Mutating a minibinder against a penicillinase repressor

The target was a penicillinase repressor from Lactobacillales, possibly a single domain of it: MQKINPKELEILDILWNKAVPMTSKDILEADSNLVMSTIQSTLKKLLKKELVVVDGITYSGTVLTRTYVPTVSQEEFVLKQYEGLKVKNLVSLLLGGTDKQEVKKEISEIEKLIKDKKKEL

The starting design was an 88-residue minibinder: QEEAKIKLSEAYFKYMETDDQEYLEQIIELAEELGDKKLLKETIDSVYEFQRADLQMDFDDNEISKEEAEKKMEEVEELYNELVEKIQ

This is the structural model for those sequences.
């Protein structure tokens, strides 16, 4: 299990939810609890852990700056962080939701994934 | 002058990415060459705040001991004071 500082998880959560490449200023605007120096130091840590990569360069106002993207999805991260997670239990929890319309949609999507995977075998 | 500001921004990001002292020296040199005291002070403050945040995270992550963190923080403070004195 890779050790993750709470601020690292906070920035990862922002990147996953926004789902677009973000500058450090974009992250600052998304999170009132962080300051620029902490964001920059946290991004350095995430880069070193290979949980984030530089996507490209853009303008933030008149200044060139880096954009960042996560290297793994939130689902991939959770599965790696918790040894012993059982996919059947996660699916059971998902299907036990209170919104019947949502649950039916999830069942249909899961059935399609299973059918597609069986074709590969 | 705009070209020098772009180079300053690039040196700053390279310093943050690598911890390479050579880029820190470039940051200070480029800021001084611009002759803009406000920009120089902002640059010095930004480097200082980044160095402090980085040390705090290294300590919080148990990558350095308390004694190492205190010694390195003294070095950060000494550099900051030295640079601030130069703009007097």
């Amino acid at each position: 299990m890779q050790k993750i500082n709470p601020k690292e998880l906070e920035i990862l959560d922002i990147l996953w939810n926004k789902a677009v490449p973000m500058t450090s200023k974009d992250i600052l605007e998304a999170d009132s609890n962080l300051v620029m120096s902490t964001i920059q130091s946290t991004l350095k840590k995430l880069l070193k852990k290979e949980l984030v990569v530089v996507d490209g360069i853009t303008y933030s106002g008149t200044v060139l700056t880096r954009t960042y993207v996560p290297t793994v999805s939130q689902e991939e991260f959770v599965l790696k962080q918790y040894e012993g997670l059982k996919v059947k239990n996660l699916v059971s929890l998902l299907l036990g939701g209170t919104d019947k319309q949502e649950v039916k949609k999830e069942i249909s999507e899961i059935e399609k994934l299973i059918k597609d995977k069986k074709k590969e075998l | 002058q705009e070209e020098a500001k772009i180079k300053l921004s690039e040196a700053y990001f390279k310093y943050m990415e690598t911890d390479d002292q050579e880029y820190l020296e470039q940051i200070i040199e480029l800021a001084e060459e611009l002759g803009d005291k406000k920009l120089l002070k902002e640059t010095i403050d930004s480097v200082y705040e980044f160095q402090r945040a980085d040390l705090q995270m290294d300590f919080d992550d148990n990558e350095i001991s308390k004694e190492e963190a205190e010694k390195k923080m003294e070095e950060v403070e000494e550099l900051y004071n030295e640079l601030v004195e130069k703009i007097q």

All structures and outcomes here were computed, and none was measured.

The site combined a target helix, bearing S37, Q40, S41, T42, K44 and K45, with a strand bearing L64, T65 and R66. Binder helix 1 met the strand through S9, F13 and E17 and reached target Q40 through Y12 and M16. Binder helix 3 laid F50, A53 and M57 along the target helix, while the binder's D19, D54, D58, D61 and E63 paired with that helix's two lysines. Each mutant was made from the running best, initially the starting design. All mutations were in the binder and came in pairs, so their individual effects can only be inferred.

1. Benchmarked against the running best, M57S+D60Y ranked lower for predicted binding. In helix 3, M57 had packed against target N5, S41, T42 and K45, whereas the short serine only grazed K45. Binder Y60 added packing on target N5 and P6, but binder D54 lost its hydrogen bond to target S41. The new ring apparently could not make up for the space that methionine vacated.

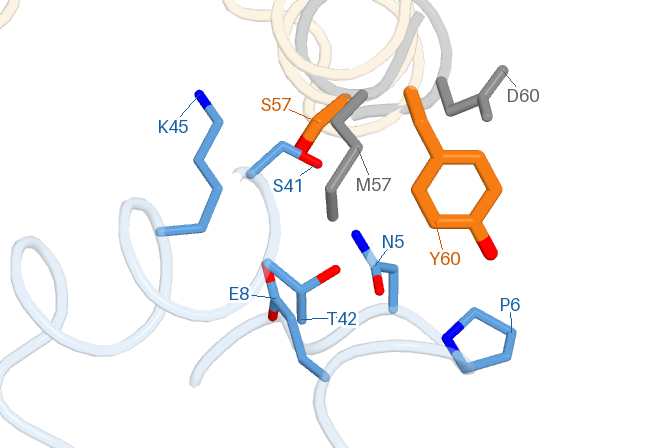
M57S+D60Y near target N5, P6, S41, T42 and K45, with old side chains in gray, new ones in orange and target residues in blue. Throughout, dashed lines are the polar contacts of just the one model drawn; a bond that most other predictions lack is treated as absent in the text.

2. F13E+D58W likely disfavored complex formation, and strongly. F13 in helix 1 had rested on target T65 and R66, and D58 in helix 3 had formed a salt bridge with target K45. The mutant could not be placed reliably on the target, so its contacts are unknown. Giving up an aromatic surface on one helix and a complementary charge on the other may have been too much.

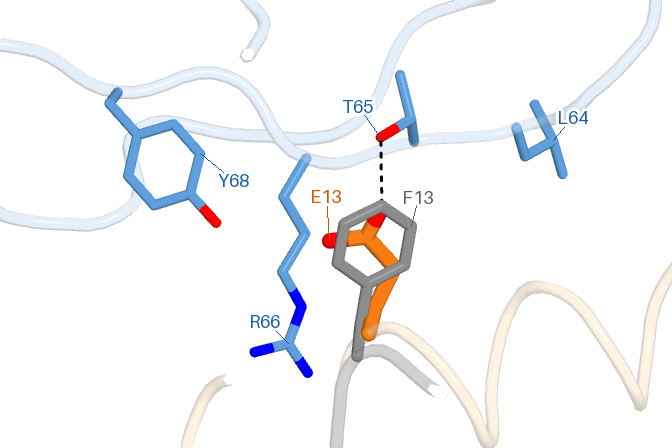
F13E beside target L64, T65, R66 and Y68.

3. For F50A+E63G, the predicted outcome was a large loss of affinity. F50 in helix 3 had covered target Q40, S41 and K44, and loop residue E63 had paired with target K45. Again, no trustworthy binding arrangement emerged. Alanine cannot fill the space of a phenyl ring, and glycine removes the charge while loosening the backbone, so either could have contributed.

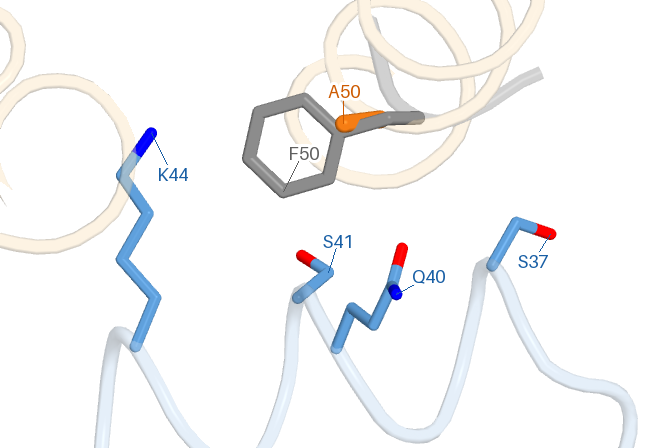
F50A beside target S37, Q40, S41 and K44.

4. D19S+A53D ranked below the running best for predicted binding. In a binder loop, S19 reduced the salt bridge with target K44 to a hydrogen bond. In helix 3, D53 kept alanine's packing on target S37 and added hydrogen bonds to S37 and T38, while binder D54 lost its bond to target S41. The added bonds may not have repaid the lost ion pair or the cost of stripping water from a carboxylate.

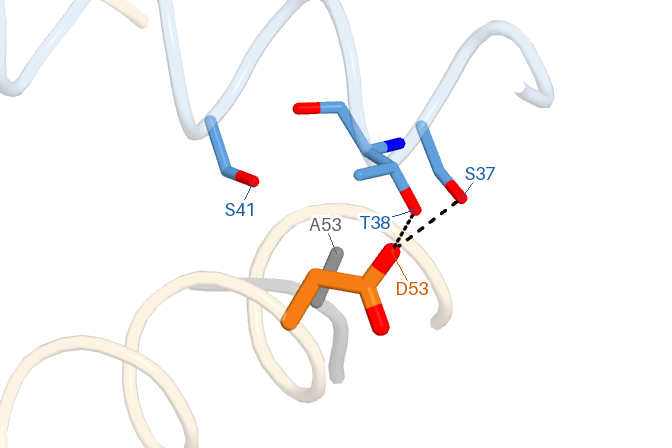
A53D beside target S37, T38 and S41.

5. M57I+D61R was predicted to disfavor complex formation. The branched I57 kept target S41 and K45 but no longer reached N5 or T42. Binder D61 had hydrogen-bonded to target N5 and paired with K45, despite lying near the acidic E8. Arginine formed a salt bridge with E8 but gave up both of those bonds and approached the positive target K49. Binder D54 also replaced E63 in pairing with target K45. Relieving one repulsion seemed merely to have introduced another.

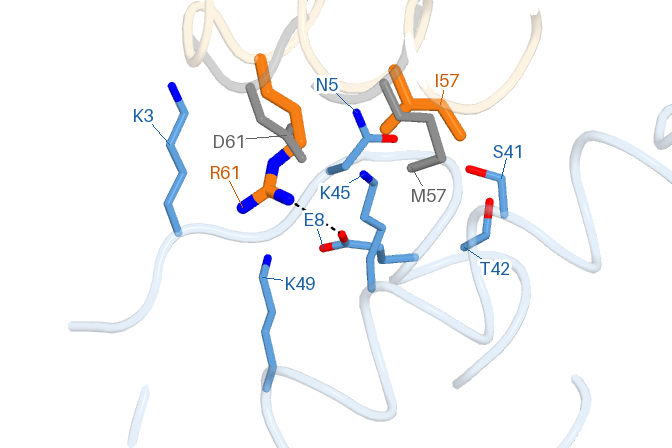
M57I+D61R among target N5, E8, S41, T42, K45 and K49.

6. For I6Y+E17D, the predicted outcome was a gain of affinity, and this mutant became the running best. In helix 1, I6 had only brushed target L64, whereas the larger tyrosine packed against it. D17 preserved the salt bridge to target R66 with a shorter side chain. Hydrogen bonds from binder S9, Y12 and D54 disappeared, so better coverage of the greasy leucine plausibly outweighed them, although D17 may also have helped.

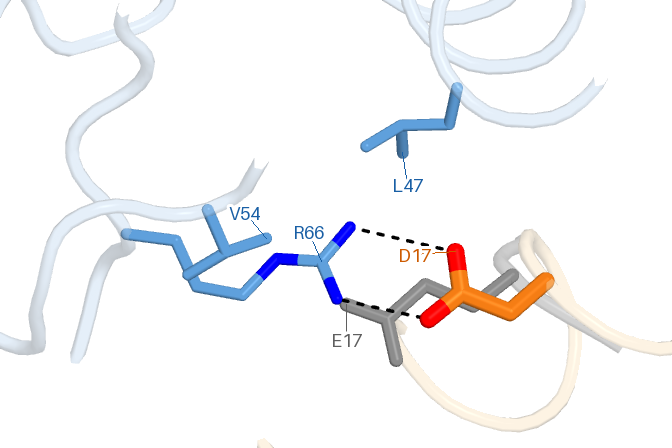
E17D near target L47, V54 and R66.

7. Set against the new running best, F50M+E63Y ranked far lower for predicted binding. F50 had packed on target Q40 and S41, but the flexible methionine kept only Q40. Y63 gave up the salt bridge with target K45 and found no lasting partner. Binder D54 and D61 gained hydrogen bonds to target S41 and K3, respectively, which apparently did not replace the ring and the charge.

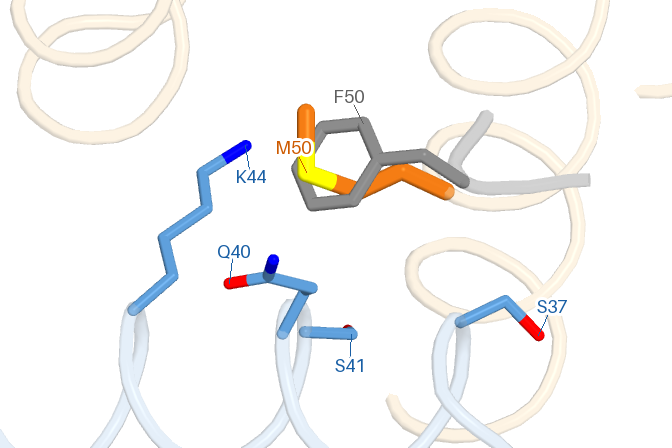
F50M beside target S37, Q40, S41 and K44.

8. E2L+K5Y likely favored complex formation, and both mutations were carried forward alongside I6Y+E17D. At the start of helix 1, E2 had scarcely reached target loop residue T62, and K5 had made no consistent contact. Both L2 and Y5 packed on T62. Binder Y6 also gained packing on target T62 and V63 and a hydrogen bond to the G61 backbone. Replacing flexible, charged side chains with larger nonpolar surfaces appeared to seat this end of the helix against the loop.

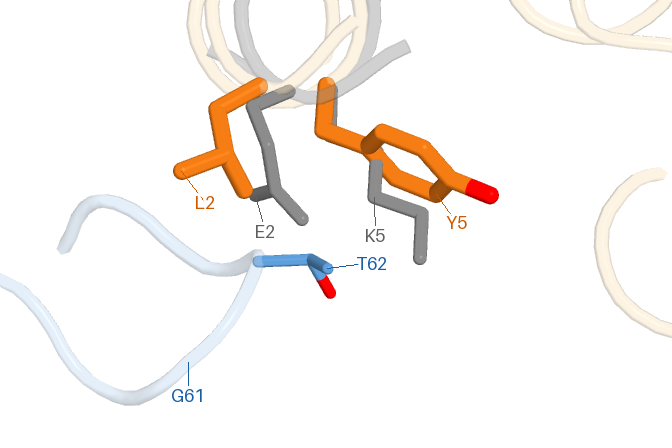
E2L+K5Y beside target G61 and T62.

9. For F13Y+M16W, the prediction was a large loss of affinity. Y13 still packed on target T65 and R66 and added hydrogen bonds to both, but left L64. M16 had packed only on target Q40, while tryptophan spread over L43, K44 and L47 as well. Binder D54 stopped packing on target K44 and gained a hydrogen bond to S41. The bulky indole may have disturbed the fit, but the largely richer contacts did not explain so steep a fall.

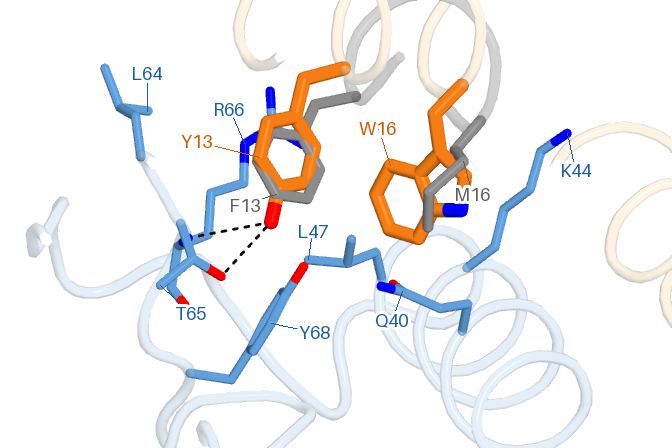
F13Y+M16W among target Q40, K44, L47, L64, T65 and R66.

10. A53L+M57Y ranked far below the running best in predicted binding. L53 packed on target S37, just as alanine had. Y57 retained target S41, T42 and K45 and hydrogen-bonded to T42, but lost N5, as did binder D61. Binder M16 shifted from target Q40 to L43 and K44. These distant changes suggested that two larger side chains on the same face of helix 3 had nudged the binder out of position.

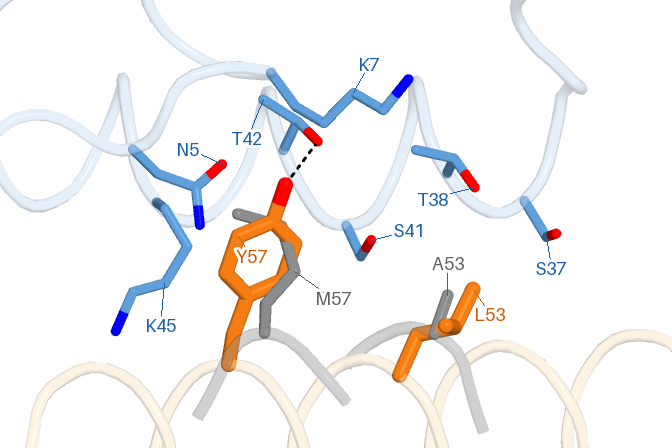
A53L+M57Y near target N5, S37, S41, T42 and K45.

11. S9E+E49M was expected to disfavor complex formation. In the running best, S9 of helix 1 packed on target L64 and once more hydrogen-bonded to its backbone. The longer glutamate bonded to target T65 instead, while M49 in helix 3 remained as marginal to target S37 as E49 had been. Binder L2 and Y5 lost target T62, and binder Y6 lost target Y59. A small residue at position 9 probably let helix 1 lie close to the strand.

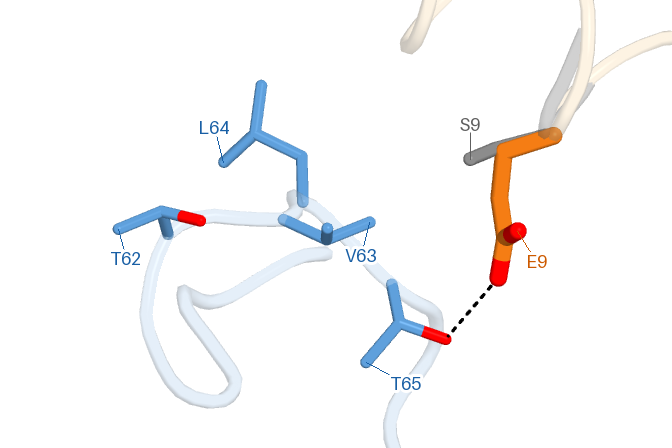
S9E beside target T62, V63, L64 and T65.

12. For F13Y+M57L, the predicted outcome was essentially no change in affinity, and the running best was retained. Y13 kept all of phenylalanine's packing and hydrogen-bonded to target T65 and the R66 backbone. L57 held target S41, T42 and K45, losing only N5, and binder D54 gained hydrogen bonds to target S41. Both mutations seemed tolerable, unless their effects cancelled. Since mutant 9 also carried F13Y, this pointed to M16W as the likelier problem there.

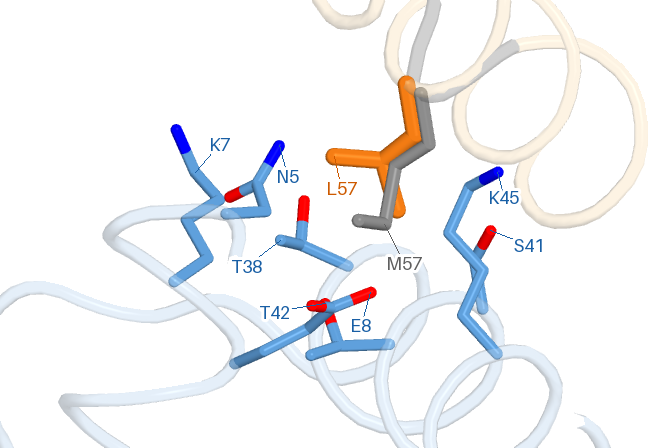
M57L among target N5, S41, T42 and K45.

13. Compared with the running best, A53H+E63K ranked much lower for predicted binding. H53 still packed on target S37 and added a hydrogen bond to it. K63 lost the salt bridge with target K45 and made no stable contact, and binder D61 lost its hydrogen bond to target N5. Reversing a charge near the target's lysines was a plausible cause, as was fitting a ring where a methyl group had been.

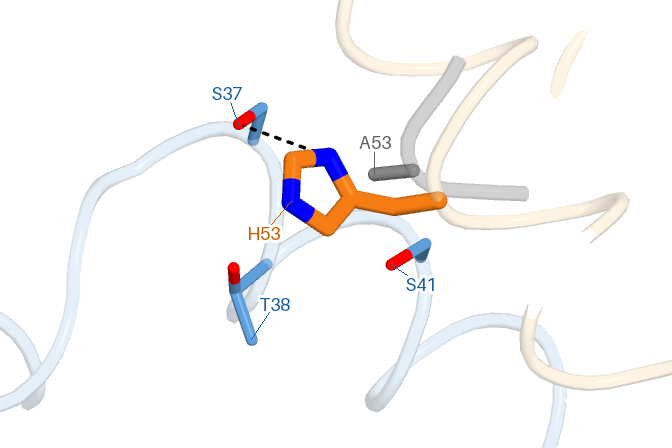
A53H beside target S37, T38 and S41.

14. Y5S+A53G likely disfavored complex formation by a wide margin. S5 exchanged the ring's packing on target T62 for a hydrogen bond to its backbone. G53 lost target S37 and only skimmed S41. Binder Y6 lost its bond to target G61, and both Y6 and F13 came off target L64. Trimming these side chains probably removed support from both helices, and glycine also tends to destabilize a helix.

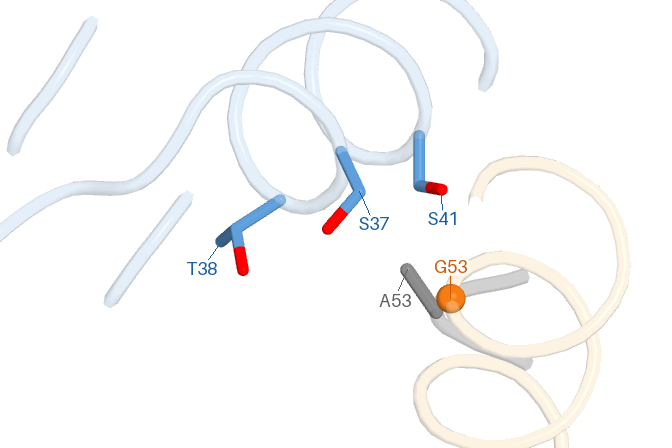
A53G beside target S37, T38 and S41.

15. For S9V+D17Y, the predicted outcome was a large loss of affinity. Both mutations lay in helix 1, and the mutant had no dependable modelled placement from which to read contacts. Valine lacks the hydroxyl that could bond to the target L64 backbone and adds branching close to the strand. Tyrosine cannot reproduce the salt bridge between binder D17 and target R66. Either change might have unseated the helix.

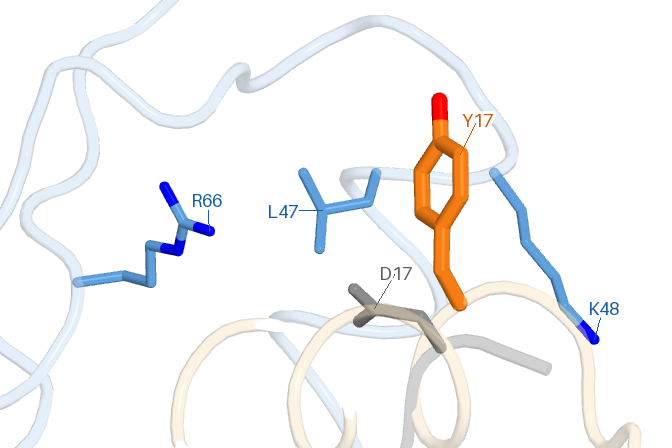
D17Y near target L47, K48 and R66.

16. D17T+D60E ranked lower than the running best for predicted binding. T17 gave up the salt bridge with target R66 and lay just within reach of L47 and K48. D60 had hardly met target N5, while the longer E60 formed a salt bridge with K7. Binder F13 picked up target V54, but L2 and Y5 lost target T62, and Y6 lost target Y59. The pairing with R66 may have helped position helix 1, a job that a new bridge on helix 3 could not do.

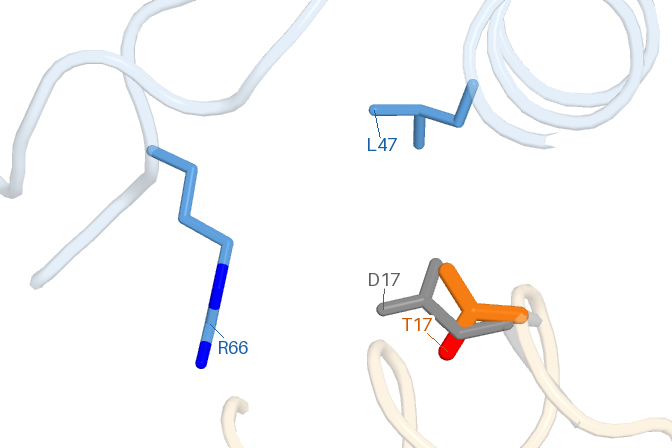
D17T near target L47 and R66.

17. F13L+D61E was predicted to disfavor complex formation strongly. F13 had spanned target L64, T65 and R66, and binder D61 had hydrogen-bonded to target N5 close to E8. Although both mutations looked conservative, the resulting complex was too uncertain to interpret. Leucine lacks a flat aromatic face, and the longer glutamate might have missed N5 or pushed its charge nearer E8.

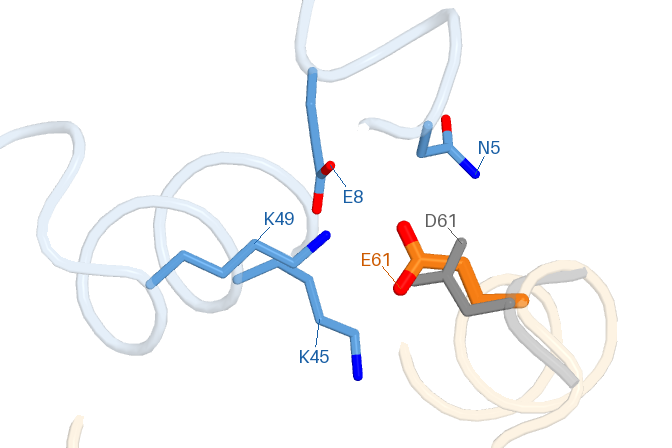
D61E among target N5, E8, K45 and K49.

18. For A53S+D58E, predicted affinity was about unchanged, so neither mutation was kept. S53 preserved the packing on target S37 and added hydrogen bonds to its backbone and to S41. E58 lost the salt bridge with target K45, keeping only a glancing contact, while binder M16 gained packing on target K44. Serine, close to alanine in size, seemed to fit, and its bonds may have offset the lost bridge.

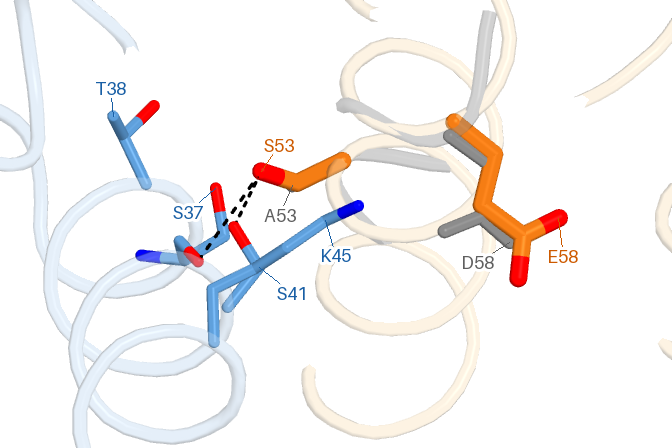
A53S+D58E near target S37, T38, S41 and K45.

19. Measured by predicted binding, Y6F+E10R ranked below the running best. Y6 had packed on target Y59, T62, V63 and L64 and hydrogen-bonded to the G61 backbone, whereas phenylalanine kept only L64. R10 also lost the packing that binder E10 had made on target L64, though binder D54 gained a hydrogen bond to target S41. The tyrosine hydroxyl may have held the ring against the loop, but E10R could share responsibility.

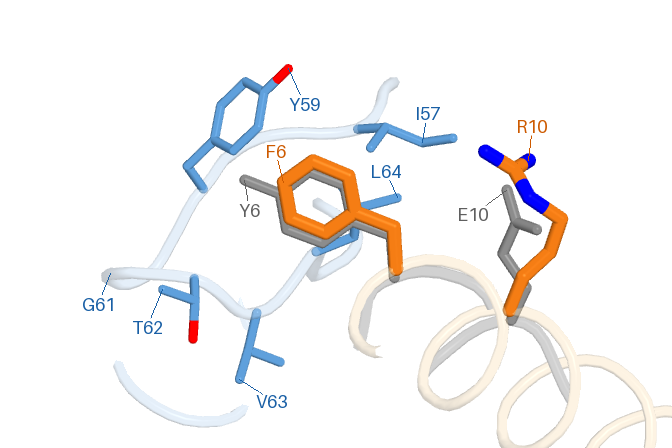
Y6F+E10R beside target Y59, G61, T62, V63 and L64.

The overall best was mutant 8, which carried E2L+K5Y+I6Y+E17D. It had a confidently modelled interface and ranked far above the starting design for predicted binding.

Its sequence was: QLEAYYKLSEAYFKYMDTDDQEYLEQIIELAEELGDKKLLKETIDSVYEFQRADLQMDFDDNEISKEEAEKKMEEVEELYNELVEKIQ

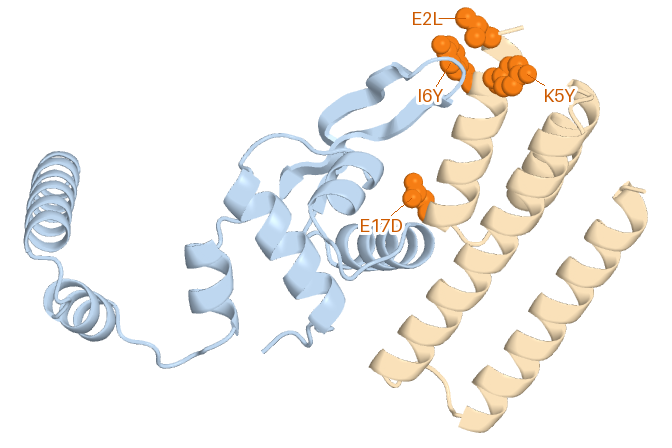
The whole final complex, with the target in pale blue, the binder in pale orange and the side chains that differ from the start as orange spheres.

Against this target, the predictions favored broad packing between binder helix 1 and the target's loop and strand from Y59 to R66. That meant leucine at binder position 2 and tyrosine at 5 against target T62, tyrosine at 6 reaching the G61 backbone, and a small serine at 9 beside L64. Position 13 suited an aromatic ring, either phenylalanine or tyrosine, and position 16 appeared to prefer methionine to tryptophan.

Along the target helix, the predictions favored a close fit from binder helix 3: phenylalanine at 50, alanine or serine at 53, and methionine or leucine at 57. They also favored acidic binder residues facing the target's positive charges, with D17 opposite R66, D19 and D54 opposite K44, and D58 and E63 opposite K45. Binder D61 was best left bonded to target N5.

The changes to avoid, as far as paired mutations could show, were removing the rings at binder positions 5, 13 or 50, enlarging 9, putting glycine or bulk at 53, and neutralizing or reversing those acids. Extra hydrogen bonds or salt bridges did not by themselves raise predicted affinity, and both gains came with added packing near the start of helix 1.